Client: The target is the FecR C-terminal domain-containing protein from Pseudomonadota.

Target sequence: MLAFDGETLNEAIAQVSQQTGWRFELADPALGDMRVGGYVHADPEAFIELMSLSLDLEARREGDRRVILSRRS

Starting antibody Fv: VH: EVQLLESGGGLVQPGGSLRLSCAASGFTLSDYSMMWVRQAPGKGLEWVSGIYSLSGSTVYADSVKGRFTISRDNSKNTLYLQMNSLRAEDTAVYYCAYYFLGKSSNSLIAIWGQGTMVTVSS VL: DIQMTQSPSTLSASVGDRVTITCRASQSIFLVLAWYQQKPGKAPKLLIYKADTLQSGVPSRFSGSGSGTEFTLTISSLQPDDFATYYCQQILFVRTFGQGTKVEIK

The two are predicted to dock like this:
């Protein structure tokens, strides 16, 4: 399980990438300062769900084990 | 039409095994994270197990870890729950379900099957 | 695991009443909470997700609020179709349910 309690999105991405081996990138670097909260399984899809449900981000898979996060259109 | 149809329930003795099936139609099951949820007679809902679509990782409630195995067969568009070492406490209606986020930030679609009854009794 | 505790367990109400059901998480789940309605012999129906977002096709008399550990489902004016059992759920993976609140006719 991963627990977030106000970490920045950059910090959360670093933790998720270390635990899952998936790479998460931000379409807009300014997103990196958003604050993250939640409890999730250490899984890339669980993190994508958290980003979508809590921060209103969308995810696009690019190649093998790589995800780009952007603002939802 | 999107549908989930559970089957494989029945009466079994404690210590026995059953395999539940959840046949999906109208969508590709492997594109979505899937879960099993159960409800004991007259009781509330209890999440049992899930499988992630991207990683294929499986997660279980503590009450069933080591006894139940979730899996899927993409060629049959079917989700399974293998239940071993069954106990009286496992008596419940078992639902399969999934949800996904739509393109719009205001869309969450949650789909449930009709359920299949498992009775564990001596 | 995160435990979800609902109150009350049973609630008696009349048509037209304002009904409030609460759900408490043992740890912060921020906004990642859903509310379901279930009638006997039927699968649950999603009402609200992200704590306050109404699912398409759900009447506007239903509303949700809260964040962190405390969440509320409100029915502003109870209708005959609303007599059912309601469940909260933490909706990220390991998706724990509350024990349910039965809303009965007085």
């Amino acid at each position: 399980m991963l627990a977030f309690d106000g970490e920045t999105l950059n910090e959360a991405i670093a933790q998720v990438s270390q635990q899952t081996g998936w790479r998460f990138e931000l379409a807009d670097p300014a997103l990196g300062d958003m604050r993250v909260g939640g409890y999730v399984h250490a899984d890339p899809e669980a993190f994508i769900e958290l980003m979508s449900l809590s921060l209103d981000l969308e995810a696009r898979r690019e190649g093998d084990r790589r995800v780009i996060l952007s603002r939802r259109s | 039409e999107v549908q989930l149809l559970e089957s494989g329930g029945g009466l079994v003795q404690p210590g026995g095994s059953l395999r539940l099936s959840c046949a999906a139609s109208g969508f590709t099951l492997s594109d979505y994270s899937m879960m099993w949820v159960r409800q004991a007679p007259g009781k509330g809902l209890e999440w049992v197990s899930g499988i992630y679509s991207l990683s294929g990782s499986t997660v279980y409630a503590d009450s069933v870890k080591g006894r139940f195995t979730i899996s899927r067969d993409n060629s049959k568009n079917t989700l399974y729950l293998q239940m071993n070492s069954l106990r009286a406490e496992d008596t419940a209606v078992y639902y399969c379900a999934y949800y996904f986020l739509g393109k719009s930030s205001n869309s969450l679609i949650a789909i449930w099957g009709q359920g299949t009854m498992v009775t564990v009794s001596s | 695991d995160i435990q979800m505790t609902q109150s009350p367990s049973t609630l008696s109400a009349s048509v037209g009443d304002r009904v409030t059901i609460t759900c408490r998480a043992s740890q912060s789940i921020f906004l990642v909470l859903a509310w379901y309605q279930q009638k006997p012999g039927k699968a649950p129906k999603l009402l609200i997700y992200k704590a306050d977002t109404l699912q398409s096709g759900v009447p506007s008399r239903f509303s949700g609020s809260g964040s962190g550990t405390e969440f509320t489902l409100t029915i502003s004016s109870l209708q005959p179709d609303d007599f059912a059992t309601y469940y909260c759920q933490q909706i990220l993976f390991v998706r724990t349910f509350g024990q349910g609140t039965k809303v009965e006719i007085k």

Consultant: All structures and binding outcomes here are computed predictions, not measurements.

Client: Numbering each chain sequentially, with target residues unprefixed, do we lose affinity if we make H:Ser33Asn and L:Leu92Trp?

Consultant: Yes, predicted affinity falls. In the parent sequence, our running best, H:Ser33 hydrogen-bonds to Glu45 and L:Leu92 rests against Val40, Glu49 and Leu50. The variant has no reliable placement on the target. Tryptophan may be too bulky there, but neither swap can be blamed individually.

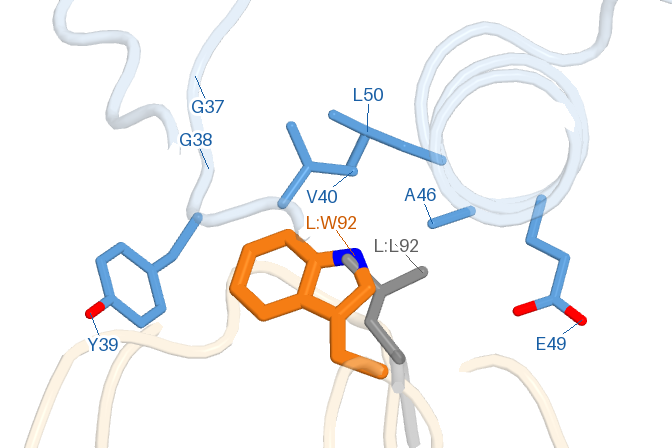
L:Leu92Trp near target Val40, Glu49 and Leu50, with the old side chain gray, the new one orange and target residues blue. In every panel, a dashed line is a polar contact in that particular model; the discussion ignores those that don't recur across predictions.

Client: Hypothetically, would L:Phe30Tyr make binding worse or better?

Consultant: Neither, by prediction. This CDR-L1 ring leaves Gly37 and Gly38 for Ser54. L:Phe93 picks up Met1 and Tyr39, while L:Ile2 loses Tyr39. The exchanges seem to cancel, and the parent sequence stays.

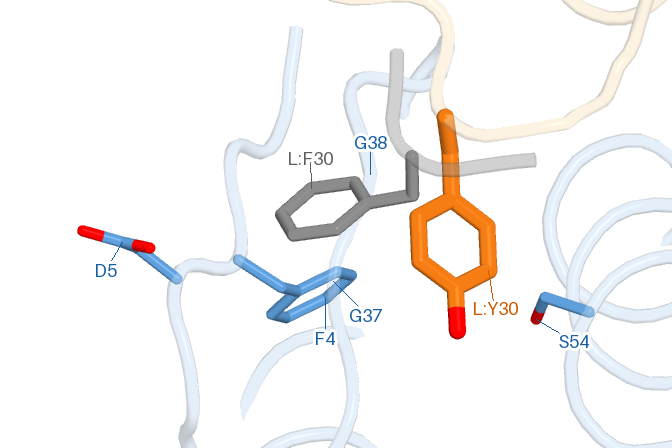
L:Phe30Tyr with target Gly37, Gly38 and Ser54.

Client: Tell me whether H:Ser33Asn with H:Leu54Trp raises, lowers or preserves binding.

Consultant: It raises predicted binding, and both swaps carry forward. In CDR-H2, H:Trp54 keeps leucine's contacts with Trp22 and Glu45 and extends to Ile48, Ala59 and Arg61, a largely nonpolar surface that plausibly suits a broad ring. Position H:33 trades its hydrogen bond to Glu45 for one to Glu49. The binder also shifts, so the credit cannot be divided.

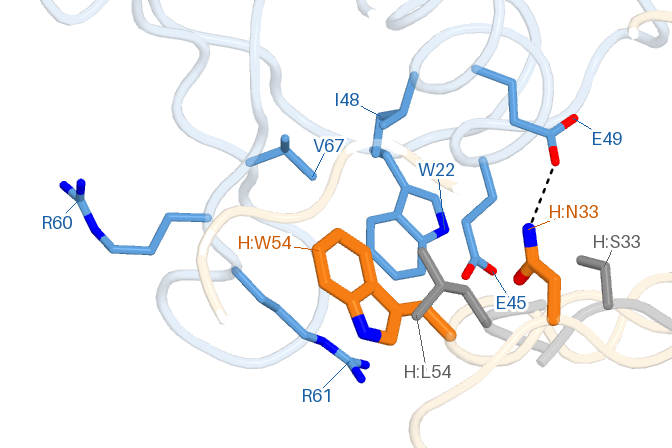
H:Leu54Trp and H:Ser33Asn with target Trp22, Glu45, Ile48, Glu49 and Arg61.

Client: Can you say whether H:Leu101Trp damages the interface?

Consultant: No, it is predicted to benefit binding, and joins the parent sequence. This CDR-H3 leucine lay against Glu45 and Glu49, whereas tryptophan meets Arg72, and aromatic faces pair well with arginine. The binder repositions, bringing H:Leu108 onto Leu53 and L:Lys50 onto Ser54 while giving up hydrogen bonds to Asp43. The gain may therefore extend beyond the ring itself.

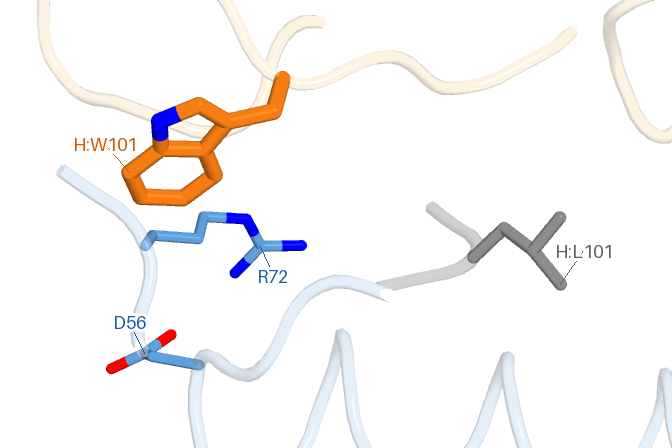
H:Leu101Trp with target Asp56 and Arg72, the old binder overlaid on the new pose.

Client: Do H:Trp101Phe and L:Val32Leu make it a weaker binder?

Consultant: Yes, weaker in the prediction, so neither is kept. H:Phe101 contacts Glu49 instead of Arg72. In CDR-L1, L:Val32 only grazed Gly37, Leu50 and Ser54, while leucine presses on Leu53. The binder moves, recovering bonds to Asp43 but separating H:Trp54 from Val67 and L:Lys50 from Ser54. Either swap could be responsible.

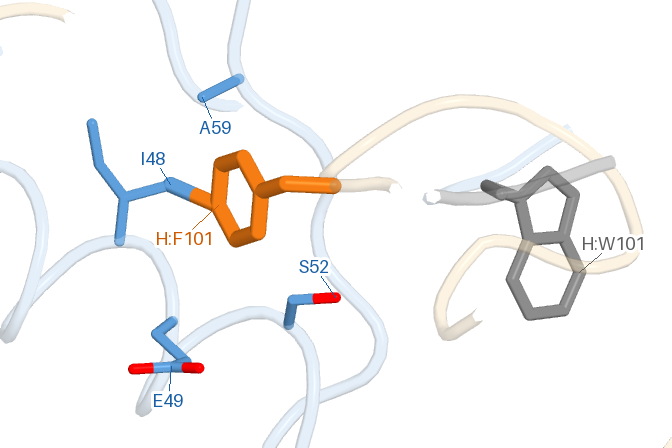
H:Trp101Phe with target Glu49 and Ser52, the old binder overlaid on the new pose.

Client: Could L:Val32Leu alone boost binding?

Consultant: No, it sharply reduces predicted binding and is dropped. Leucine reaches Leu50 and Leu53, which looks like a good hydrophobic match. Yet H:Asn33 loses its bond to Glu49, L:Phe30 leaves Val36, and L:Lys50 leaves Ser54. The longer side chain probably disturbs its neighbors' fit, and could account for the previous loss too.

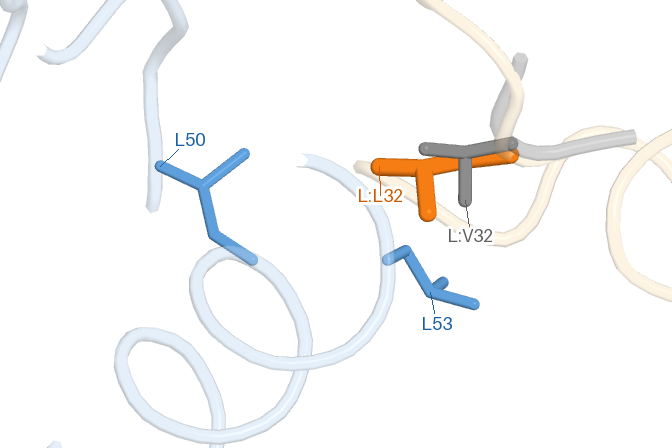
L:Val32Leu with target Leu50 and Leu53, the old binder overlaid on the new pose.

Client: If we make H:Trp101Phe, L:Phe30Tyr and L:Phe93Leu, do we lose affinity?

Consultant: No, we are predicted to gain it, and all three carry forward. H:Phe101 retains Arg72 and adds Ser52 and Leu53, so the smaller ring may nestle better against the helix. L:Tyr30 keeps Gly37 but not Val36. In CDR-L3, L:Leu93 gives up phenylalanine's packing on Met1, Tyr39 and His41 and makes a backbone hydrogen bond to Glu49. L:Gln27 also bonds to Tyr39. No single swap can claim the gain.

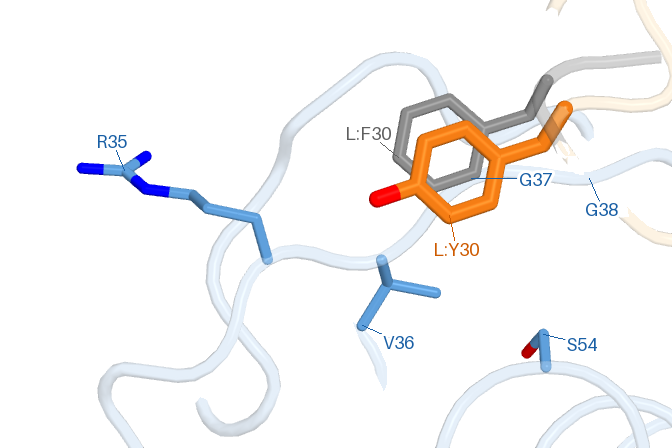
L:Phe30Tyr with target Val36, Gly37 and Gly38.

Client: Would H:Tyr99Leu with L:Leu93Asp make binding worse or better?

Consultant: Much worse, the prediction says, so the parent sequence stands. H:Tyr99 in CDR-H3 hydrogen-bonds to Glu49 and leans on Leu53, while leucine holds no lasting contact. L:Asp93 bonds to His41 instead of Glu49, and H:Phe101 slips off Ser52 and Leu53. Losing tyrosine's double role and adding negative charge near an acidic surface are both plausible causes.

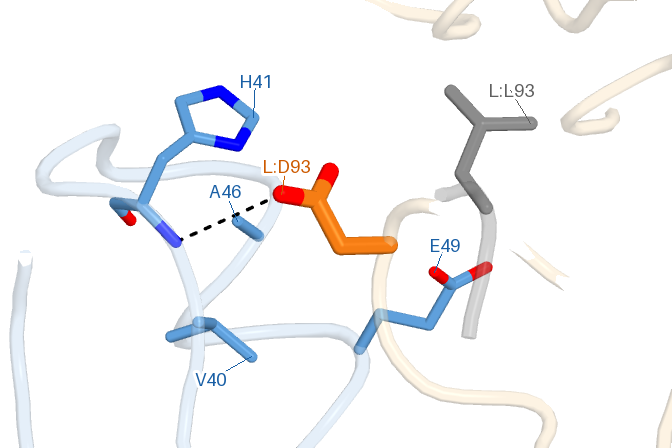
L:Leu93Asp with target Val40, His41 and Glu49.

Client: On this parent sequence, does L:Val32Leu raise, lower or preserve binding?

Consultant: It lowers predicted binding and is left out. Valine just brushes Leu50 and Ser54. Leucine gains Leu53, but the binder shifts, pulling H:Phe101 from Arg72, H:Leu108 from Leu53 and L:Lys50 from Ser54. New CDR-H2 contacts with Asp43 and Pro44 apparently fail to compensate, again suggesting this site has little spare room.

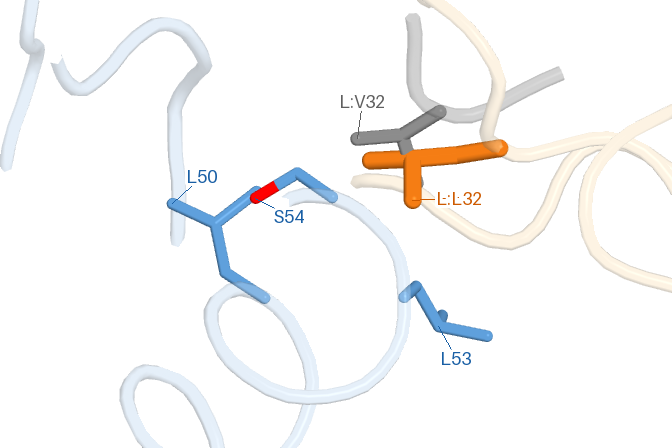
L:Val32Leu with target Leu50, Leu53 and Ser54.

Client: Do H:Trp54His, H:Ser55His and H:Val59Ser damage the interface?

Consultant: Yes, predicted binding suffers badly, with no dependable bound arrangement, and they are discarded. H:Trp54 covered Trp22, Glu45, Ile48 and Arg61, H:Ser55 bonded to Glu45 through backbone and side chain, and H:Val59 skimmed His41. Histidine is smaller and more polar than tryptophan and bulkier than serine, so either replacement could unsettle CDR-H2, though no swap is isolated.

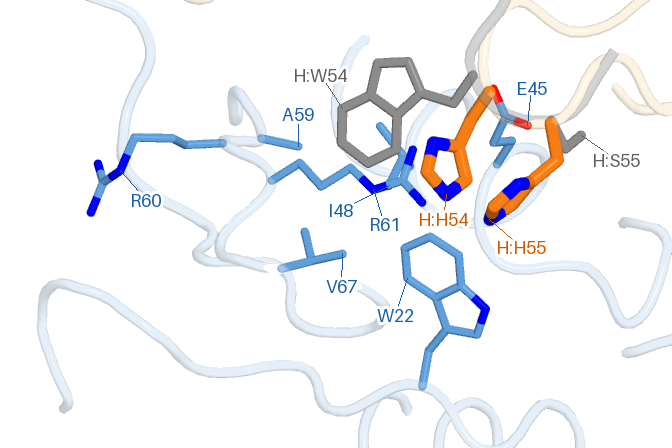
H:Trp54His and H:Ser55His with target Trp22, Glu45 and Ile48, the variant overlaid on the earlier design's pose.

Client: Does H:Ser55Thr make it a weaker binder?

Consultant: No, predicted binding is about unchanged. Threonine preserves both hydrogen bonds to Glu45 and adds packing on Trp22, presumably through its methyl group. H:Trp54 gains Ala59, but L:Gln27 loses its bond to Tyr39. The swap is tolerated without being adopted.

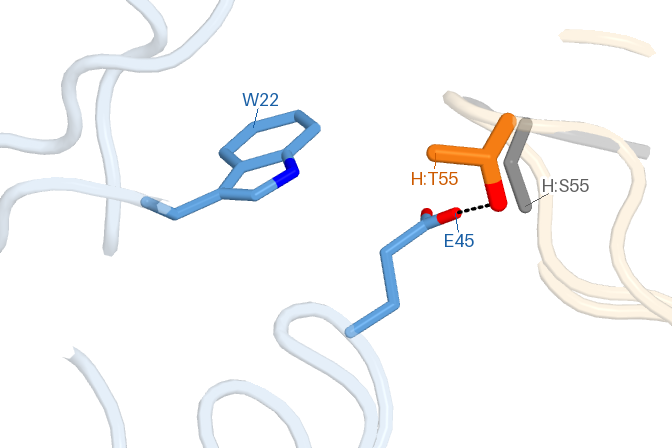
H:Ser55Thr with target Trp22 and Glu45.

Client: Could L:Ser28Pro with L:Leu93Ile strengthen binding?

Consultant: No, binding is expected to drop, so we keep the parent sequence. Position L:28 scarcely reaches Tyr39 with either side chain. L:Ile93 rests on His41 but lacks leucine's backbone bond to Glu49, and L:Gln27 lets go of Tyr39. Proline's rigidity or isoleucine's branching near the backbone might reshape these loops.

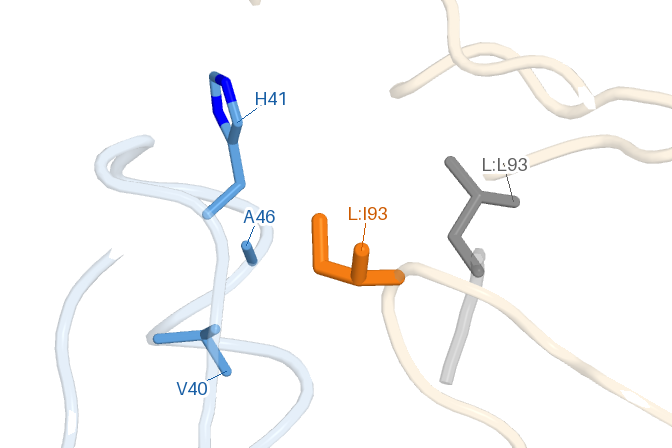
L:Leu93Ile with target Val40, His41 and Ala46, the old binder overlaid on the new pose.

Client: If we make H:Ser55Thr and L:Val94Asn, does affinity fall?

Consultant: No, predicted affinity rises, and both enter the parent sequence. H:Thr55 again keeps serine's bonds to Glu45 and adds Trp22. L:Val94 touched His41, whereas asparagine has no steady partner. Meanwhile H:Tyr52 gains a hydrogen bond to Glu49, and H:Trp54 spreads onto Ala59 and Arg60. Since threonine alone was neutral, asparagine or the pairing seems responsible, though its own contacts don't explain why.

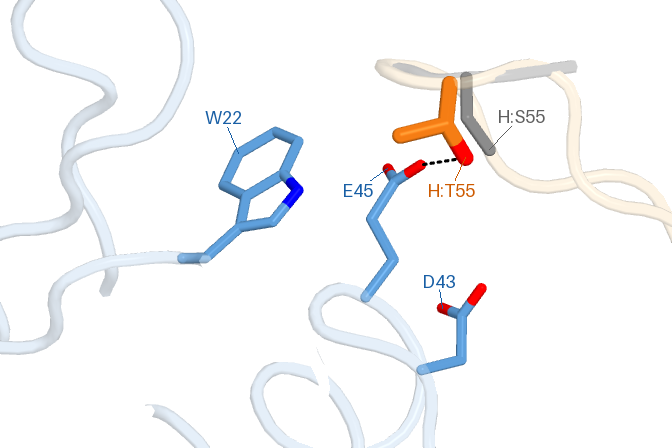
H:Ser55Thr with target Trp22, Asp43 and Glu45.

Client: Would L:Leu92Gln with L:Arg95Lys leave binding worse or better?

Consultant: Far worse, as modelled, and neither is retained. L:Leu92 lay against Tyr39, while glutamine touches Gly38 and bonds to the Tyr39 backbone. L:Lys95 keeps arginine's salt bridge to Glu49, but H:Tyr52 loses its bond to that glutamate and H:Trp54 leaves Arg60. Preserving the charge may not preserve the surrounding geometry, or L:92 may need to stay nonpolar.

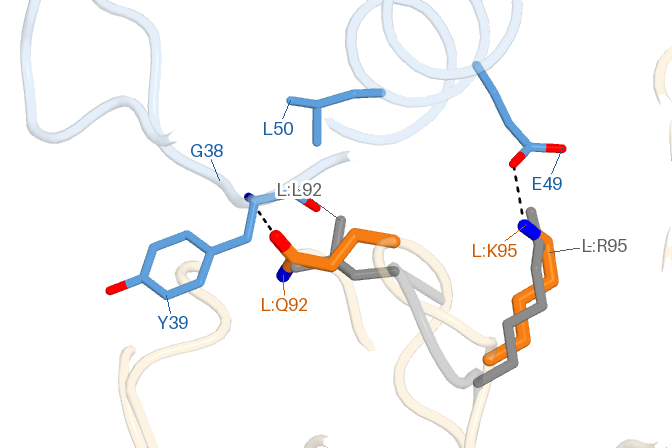
L:Leu92Gln and L:Arg95Lys with target Gly38, Tyr39 and Glu49.

Client: Tell me whether H:Tyr52Arg, H:Leu108Phe and L:Leu92Ile raise, lower or preserve binding.

Consultant: They lower predicted binding greatly, leaving no trustworthy placement, and are set aside. H:Tyr52 lay on Glu45 and Ala46 and bonded to Glu49, H:Leu108 met Leu53, and L:Leu92 met Tyr39. Arginine might seem suited to the glutamates, but it sacrifices the ring. The other swaps alter nonpolar shapes, and any of the three could be the cause.

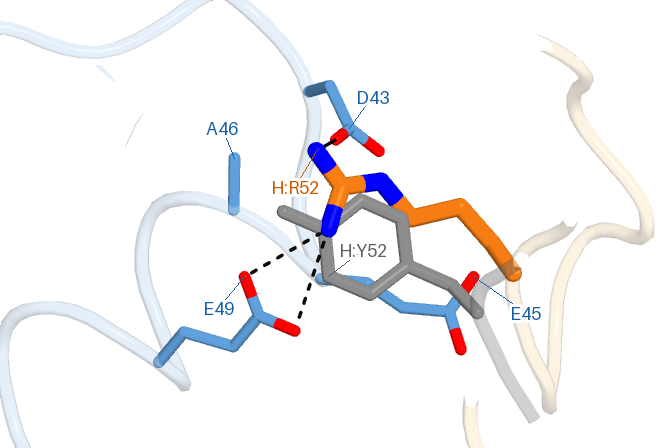
H:Tyr52Arg with target Glu45, Ala46 and Glu49.

Client: Which design comes out best overall?

Consultant: The one carrying H:Ser33Asn, H:Leu54Trp, H:Ser55Thr, H:Leu101Phe, L:Phe30Tyr, L:Phe93Leu and L:Val94Asn. It is predicted to bind far better than the start, with moderate confidence in its interface.

Final sequence: VH: EVQLLESGGGLVQPGGSLRLSCAASGFTLSDYNMMWVRQAPGKGLEWVSGIYSWTGSTVYADSVKGRFTISRDNSKNTLYLQMNSLRAEDTAVYYCAYYFFGKSSNSLIAIWGQGTMVTVSS VL: DIQMTQSPSTLSASVGDRVTITCRASQSIYLVLAWYQQKPGKAPKLLIYKADTLQSGVPSRFSGSGSGTEFTLTISSLQPDDFATYYCQQILLNRTFGQGTKVEIK

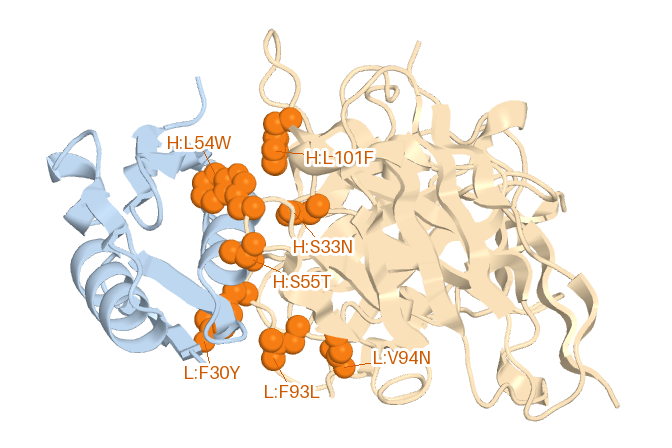
The final complex, with the target pale blue, the binder pale orange and side chains that differ from the start as orange spheres.

Client: What does this target want from a binder?

Consultant: The predictions favor a broad aromatic at H:54, covering Trp22, Ile48 and the strand from Ala59 to Arg61, beside a small hydroxyl side chain at H:55 for Glu45. Glu49 takes hydrogen bonds from H:Tyr52 and H:Tyr99 and a salt bridge from L:Arg95. Leu53 gathers nonpolar partners, including H:Leu108, L:Ile91 and an aromatic at H:101 that also reaches Arg72. Leucines at L:92 and L:93 cover the Tyr39 region, L:Tyr30 bonds to Asp5 and the Phe4 backbone, and L:Lys50 pairs with Asp56.

The clearest thing to avoid is enlarging L:Val32 to leucine, whose extra contact comes with losses nearby. Replacing H:Tyr52, H:Tyr99, L:Leu92 or L:Arg95, or putting histidines at H:54 and H:55, also looks unfavorable, although that evidence comes only from combined swaps.